Mutations in a minibinder directed at an acyl-CoA thioester hydrolase

The starting design is a 66-residue minibinder that lays four strands against the strands and loops of its target, an acyl-CoA thioester hydrolase from Candidatus Kryptonia. All structures and binding effects described here are computed, not measured.

Target sequence: MNQAEINAEKFKFKIQVQVRSFDLDSYGIVHNSVYLKYFEIARTEYIRQALGIDPGRFFTDFYFVLAKNVCNYITPARFDEILDIYTRVTRVGNSSFEMEYLIEESKTKRTVATGETVIVLLNRETFKPEPIPESVRELIFKFEGNTVLTK

Starting design: MLTEEEAKKLGKELFGDDYEFEELYPDDLGDDILYIVIYKDKDGKKVIVFFLQSEDKLTLLNIKEN

Below, residues belong to the binder unless marked as the target's. On strand 1, D27 hydrogen-bonds to target N94, S95 and S96, while L29 rests against target R91, V92 and V118. F50, on strand 3, covers a nonpolar patch formed by target V65, A67 and V120. Y25, I36, I38, K46 and I48 line the target loop from T126 to P129, and strand 4 runs beside target V65 to K68. Each new design is made from, and compared with, the best so far, called the working design.

(1) Y25W and L29Q alter strand 1, where Y25 contacts target K128 and P129, and L29 adds a backbone hydrogen bond with target R91 to its packing. The double substitution is predicted to reduce affinity greatly and is discarded. W25 keeps only target P129. Q29 hydrogen-bonds to target S96 but gives up the leucine's contacts, and the salt bridge from D32 to target R91 disappears. A polar amide probably suits the target's valines poorly, although W25 may share the blame.

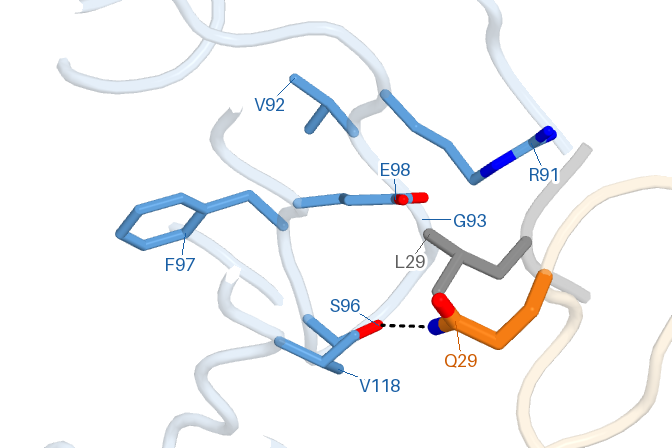
L29Q near target R91, V92, S96 and V118, with the old side chain gray, the new one orange and target residues blue. Dashes in these pictures mark polar contacts in a single prediction; the text follows the consensus of the predictions, so the two can differ.

(2) K64I changes a strand 4 residue lying against target V65, and N66Q changes the terminal residue, which touches target F127. Under these mutations, predicted binding is better, and both enter the working design. Each keeps its partner. Elsewhere, E22 gains a salt bridge to target K128, K46 meets target F127 while nearing that lysine's like charge, and I36 leaves target V120. Isoleucine may be a better nonpolar match for valine, but neither mutation is isolated.

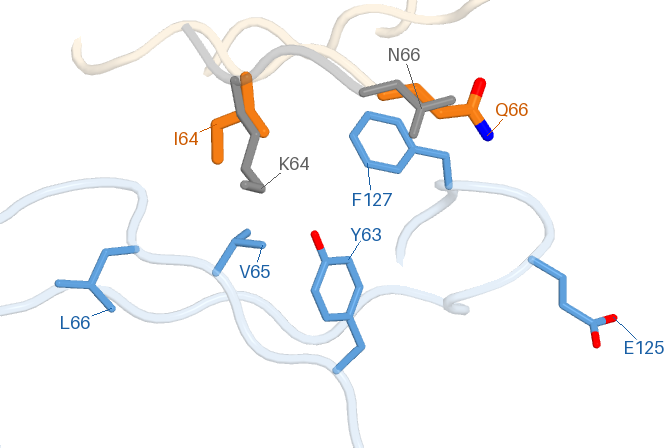
K64I and N66Q with target Y63, V65 and F127.

(3) D32E, F50L and L52W are combined. D32 pairs with target R91, F50 covers the nonpolar patch, and L52, also on strand 3, grazes target K68. Set against the working design, the variant shows far inferior computed binding and is dropped. E32 retains the salt bridge and W52 reaches target V118, which L29 loses. L50 holds only target A67. The smaller residue plausibly underfills the patch, while the tryptophan may displace L29.

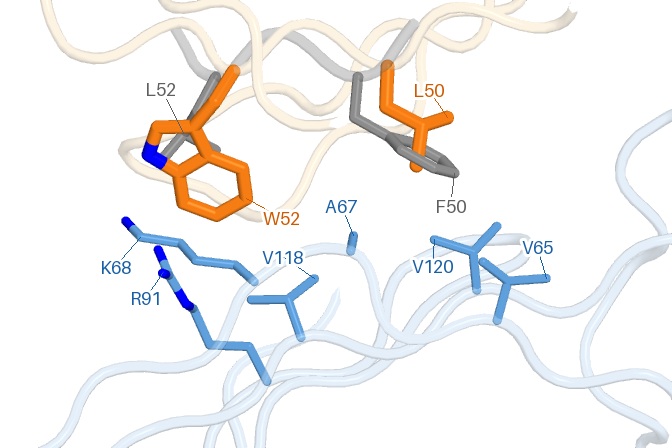
F50L and L52W with target V65, A67, V118 and V120.

(4) D28E, K46P and I48V come together. D28 lies against target K151. On strand 3, K46 hydrogen-bonds to the backbone of target T126 and sits by target F127 and K128, while I48 touches target L122 and F127. If tested, this design is expected to come out ahead of the working design, which it replaces. P46 rests on target T126 and F127, V48 keeps target F127, and I38 and I64 now reach that ring too. E28 makes only glancing contact. Relief of charge repulsion and fuller enclosure of the ring may outweigh the lost hydrogen bond, though the credit cannot be divided.

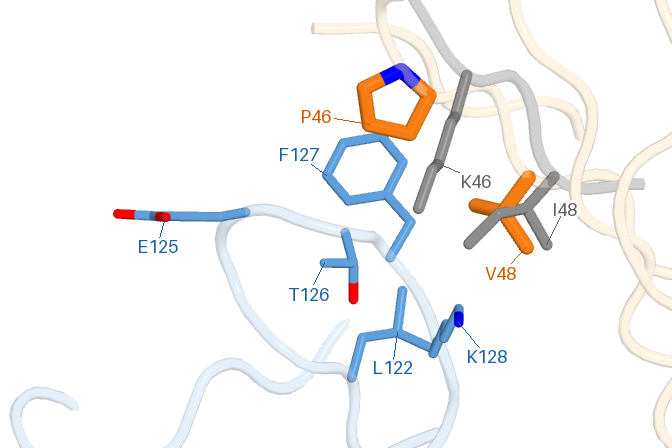
K46P and I48V with target L122, T126, F127 and K128.

(5) Y25F removes the hydroxyl from the ring lying on target K128 and P129, and V47A shortens a strand 3 residue that hardly reaches target F127. The substitutions are predicted to be roughly neutral with respect to affinity and are not kept. F25 preserves both contacts, suggesting that the hydroxyl contributes little.

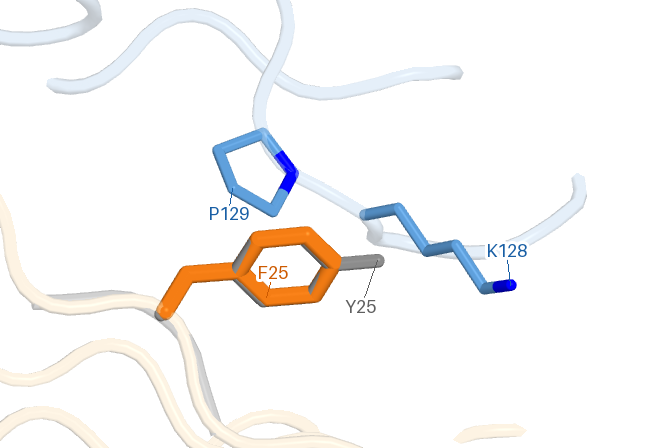
Y25F with target K128 and P129.

(6) L10K in the helix and K40V on strand 2, both at sites without lasting target contact, accompany Y25F beside target K128 and P129. Under these mutations, modelled binding is essentially unaffected, and the working design stands. K10 and V40 remain out of contact and F25 packs as tyrosine does, which probably explains the tolerance.

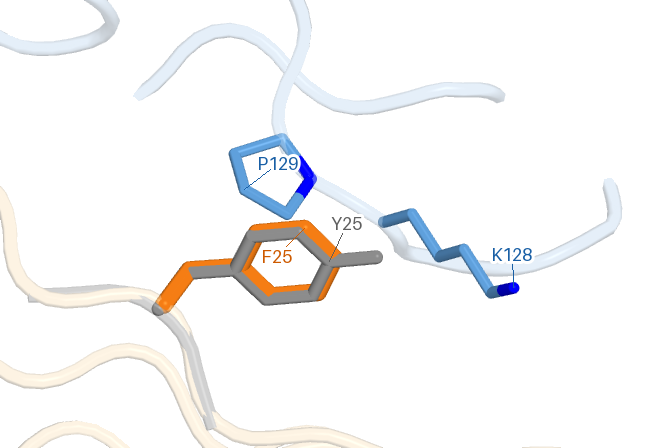
Y25F beside target K128 and P129.

(7) D32E and I38H alter strand 2, where D32 pairs with target R91 and I38 leans on target F127 and K128. Compared with the working design, the variant is far inferior in predicted binding and is rejected. E32 keeps its pairing, and H38 retains both neighbours while adding a hydrogen bond to the backbone of target F127. However, E22 and Y25 lose their hold on target K128. The polar ring may unsettle packing around this loop, but a cost from D32E cannot be excluded.

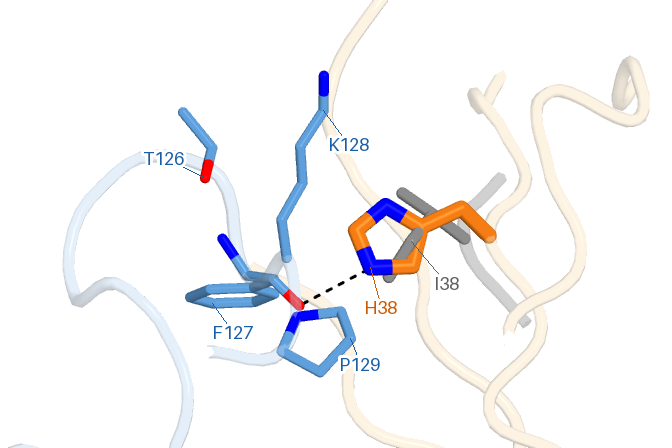
I38H with target F127, K128 and P129.

(8) L29Q replaces the leucine against target R91, V92 and V118, and L61W enlarges a strand 4 residue on target A67 and K68. In a test, this design is expected to fall far behind, so it is set aside. Q29 hydrogen-bonds to target R91 and S96, and W61 extends to target V118. The packing of L29 is gone, and D27 loses part of its grip on the target turn. The resemblance to design 1 suggests that leucine helps seat this stretch of strand 1.

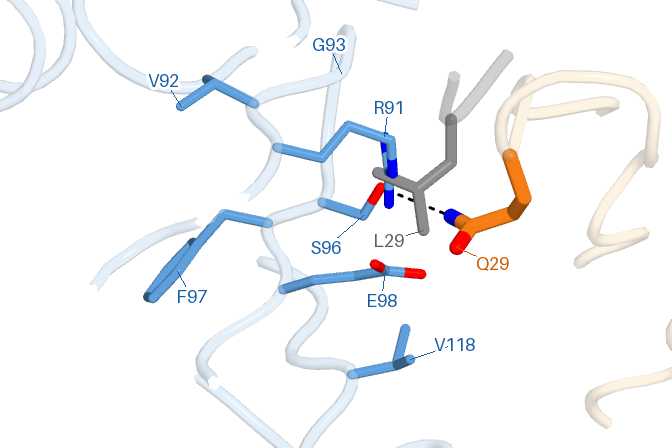
L29Q with target R91, V92, S96 and V118.

(9) E22V replaces the strand 1 salt-bridge partner of target K128. It comes with Y25F, at target K128 and P129, and V47A, at the fringe of target F127. The substitutions leave predicted affinity about the same and are not adopted. V22 scarcely reaches the lysine, while the other two sites keep their contacts. The salt bridge appears dispensable, perhaps because water competes for both charges.

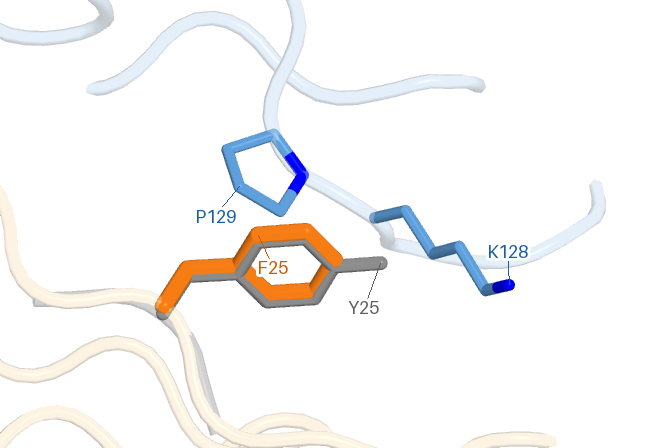
Y25F next to target K128 and P129.

(10) D27N, F50D and L61G respectively change the hydrogen-bonding partner of target N94 to S96, the ring over the nonpolar patch, and the leucine on target A67 and K68. Under these mutations, computed binding is much worse, and none is retained. The binder cannot be placed reliably, so its new contacts are unknown. A charge on the nonpolar patch, a lost charge at the turn and a flexible glycine within a strand could each contribute.

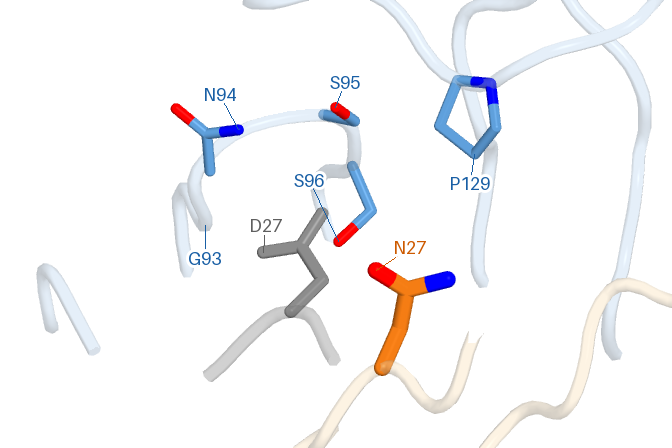
D27N with target G93, N94, S95 and S96.

(11) Y25L and I38S change residues that together contact target F127, K128 and P129, while F50Y adds a hydroxyl at the nonpolar patch. Against the working design, predicted binding proves far inferior, and the variant is discarded. Y50 keeps the phenylalanine's contacts, but L25 holds only target P129, S38 nearly loses touch, and the E22 salt bridge breaks. Reduced cover of the target loop is a likely cause, though burying the hydroxyl could also be costly.

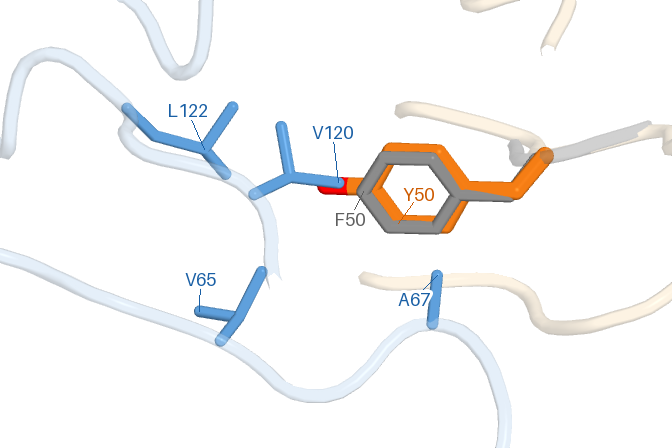
F50Y with target V65, A67, V120 and L122.

(12) D32E lengthens the partner of target R91, and I36R replaces a strand 2 residue resting on target P129. If tested, the design is predicted to trail the working design by a wide margin, and it is dropped. Both contacts persist, and R36 and D27 gain hydrogen bonds to target S95. Meanwhile, I38 leaves target F127 and E22 loses its salt bridge. Arginine may be hard to bury here. However, D32E is shared with designs 3 and 7 and remains suspect despite its intact pairing.

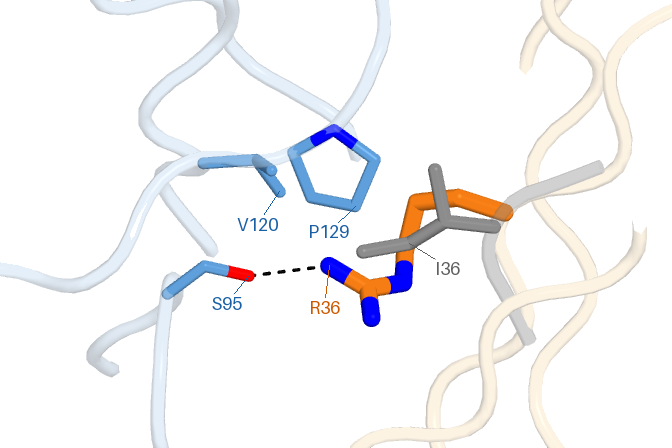
I36R with target S95, V120 and P129.

(13) E28M, F50W and N62Q are made together. E28 skirts the interface, F50 covers the patch, and N62 on strand 4 touches target A67 and hydrogen-bonds to the backbone of target L66. The substitutions sharply reduce predicted affinity and are rejected. M28 stays peripheral and W50 spreads onto target L66 and L122, but Q62 loses the hydrogen bond. I38 and P46 also part from target F127, and P46 from target T126. The larger ring may prop the surfaces apart, and the longer amide may overshoot its partner.

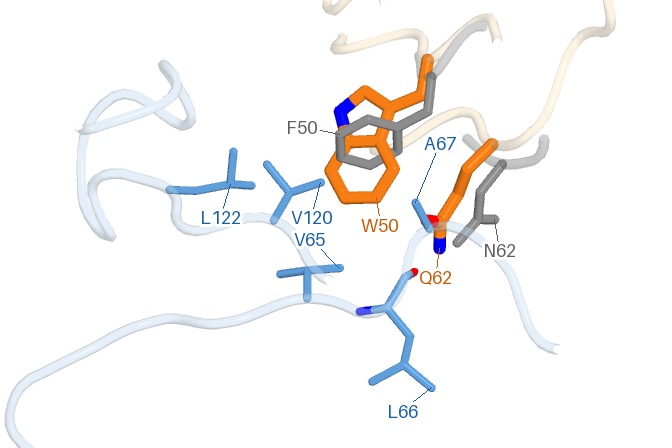
F50W and N62Q with target V65, L66, A67, V120 and L122.

(14) D18E and E65K alter loop residues, the first without stable target contact and the second just brushing target F127. Under this pair, predicted binding is practically unchanged, and the working design remains. Neither new residue gains a contact, which probably explains why even a charge reversal is tolerated.

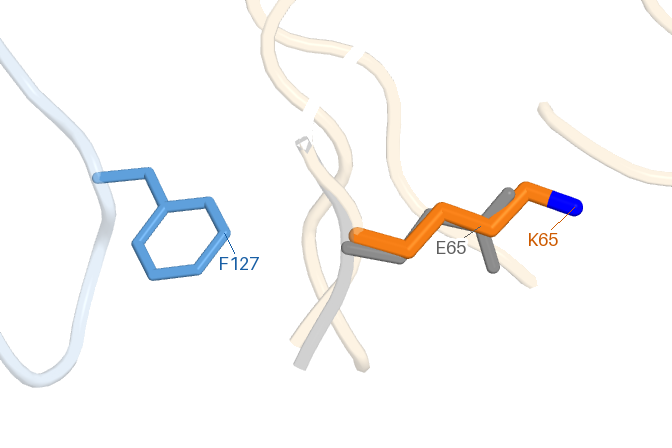
E65K with target F127.

(15) Y25F, at target K128 and P129, joins E28P at the interface margin and I64K, which restores lysine where isoleucine touches target V65 and F127. The variant is nearly indistinguishable from the working design in computed binding and is not adopted. F25 keeps its contacts and P28 stays marginal. K64 retains both partners and hydrogen-bonds to target Y63. Its aliphatic stem may stand in for isoleucine, which cautions against crediting K64I alone for design 2.

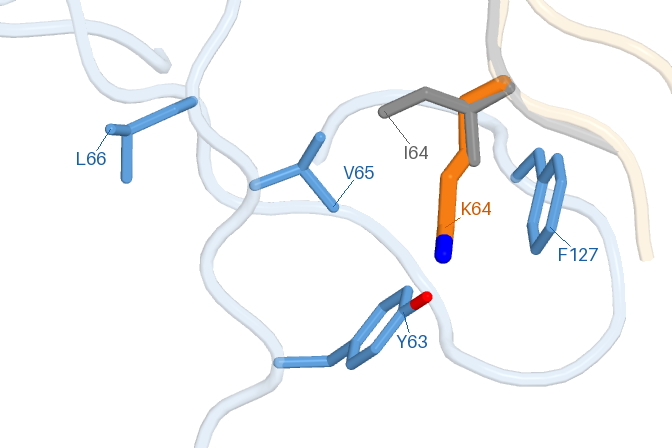
I64K with target Y63, V65 and F127.

(16) E22Y, I36F and N62Y put rings in place of residues that meet target K128, target P129, and target L66 and A67, respectively. If tested, this design is expected to finish far behind, and it is not kept. Y22 makes little contact, F36 adds target V120 and L122, and Y62 lies on target V65 and A67 without the hydrogen bond to the backbone. F50 loses target V65, and I38 loses target F127. Crowding and the missing bond are plausible causes.

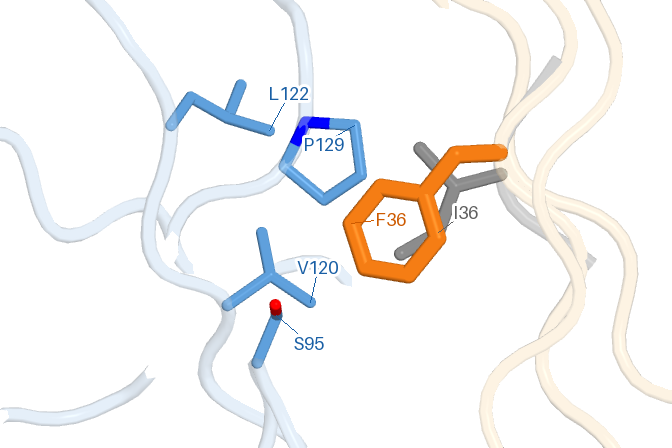
I36F with target V120, L122 and P129.

(17) E22D shortens the partner of target K128, E28G removes a side chain that skims target V92 to N94 and K151, and L52P replaces a leucine grazing target K68. The substitutions are predicted to reduce affinity severely and are discarded. D22 loses the salt bridge, G28 stays marginal, and P52 has no lasting contact. Given design 9, these contacts do not explain the result. Proline may disrupt strand 3, or glycine may loosen strand 1.

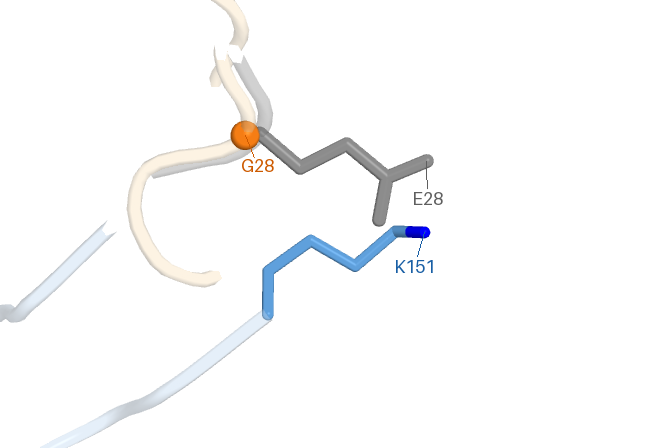
E28G with target K151.

(18) V47A and E65K change two residues that only brush target F127. Under the combination, modelled binding is about the same, and the working design is retained. Both replacements remain at the fringe, consistent with the tolerance seen in designs 5 and 14.

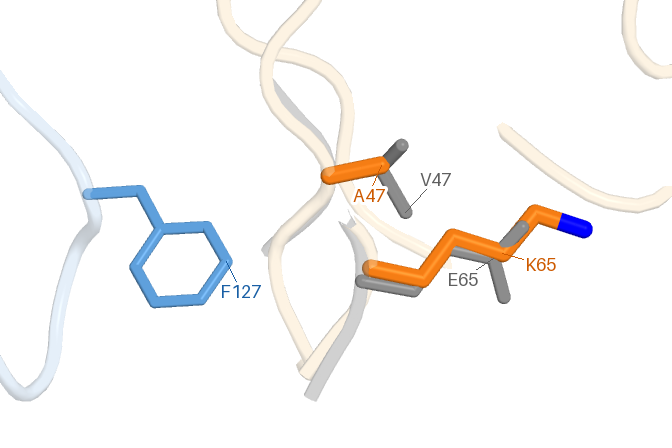
V47A and E65K with target F127.

(19) E28P and E65K, both at marginal sites, accompany I38V, which trims a residue touching target F127 and K128. Set against the working design, the variant shows comparable predicted binding and is not carried forward. P28 and K65 stay peripheral, and V38 keeps only target K128. A smaller nonpolar residue seems sufficient, so losing this one contact with target F127 is unlikely to explain the large declines elsewhere.

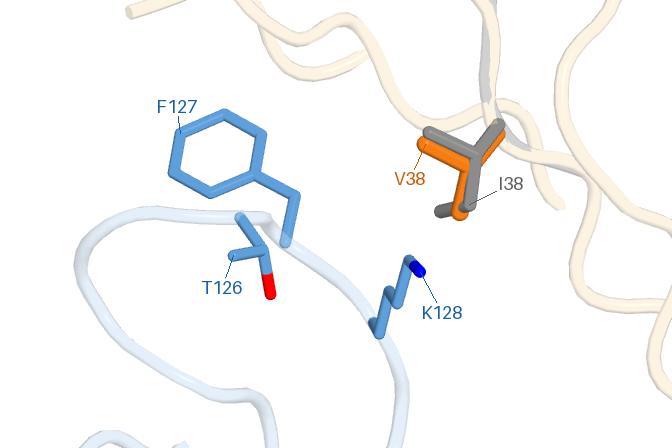
I38V with target T126, F127 and K128.

The best design overall is design 4, which carries D28E, K46P, I48V, K64I and N66Q. It is predicted to bind far better than the starting design, and its interface is modelled with confidence.

Final design: MLTEEEAKKLGKELFGDDYEFEELYPDELGDDILYIVIYKDKDGKPVVVFFLQSEDKLTLLNIIEQ

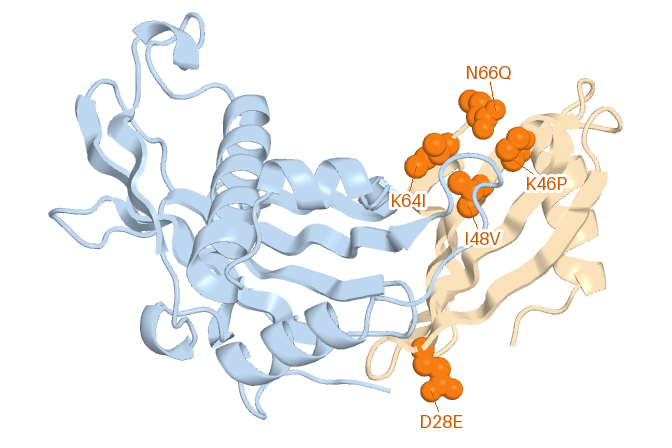
The final complex, with the target pale blue, the binder pale orange and side chains that differ from the start as orange spheres.

The predictions favor a nonpolar sheet face with closely fitted side chains, although every design changes several residues, so preferences at single positions are inferences. The core comprises phenylalanine at 50 over target V65, A67 and V120, leucine at 29 against target V92 and V118, isoleucine at 36 and leucine at 61. Short polar residues complete it, with D27 at target N94 to S96, N62 at the backbone of target L66, and D32 opposite target R91.

Around target F127, the favored arrangement combines P46, V48 and Q66 with isoleucine or lysine at 64. Beside target K128, isoleucine or valine serves at 38, and tyrosine or phenylalanine at 25. Positions 10, 18, 40, 47 and 65 tolerate the changes tried, position 28 accepts proline, and the E22 salt bridge appears optional.

The predictions disfavor designs with polar or charged replacements at 29, 36 or 38, any of the replacements tried at 50, longer residues at 32 or 62, or tryptophan or proline at 52. Added hydrogen bonds and larger rings bring no predicted benefit when they come at the expense of the existing fit.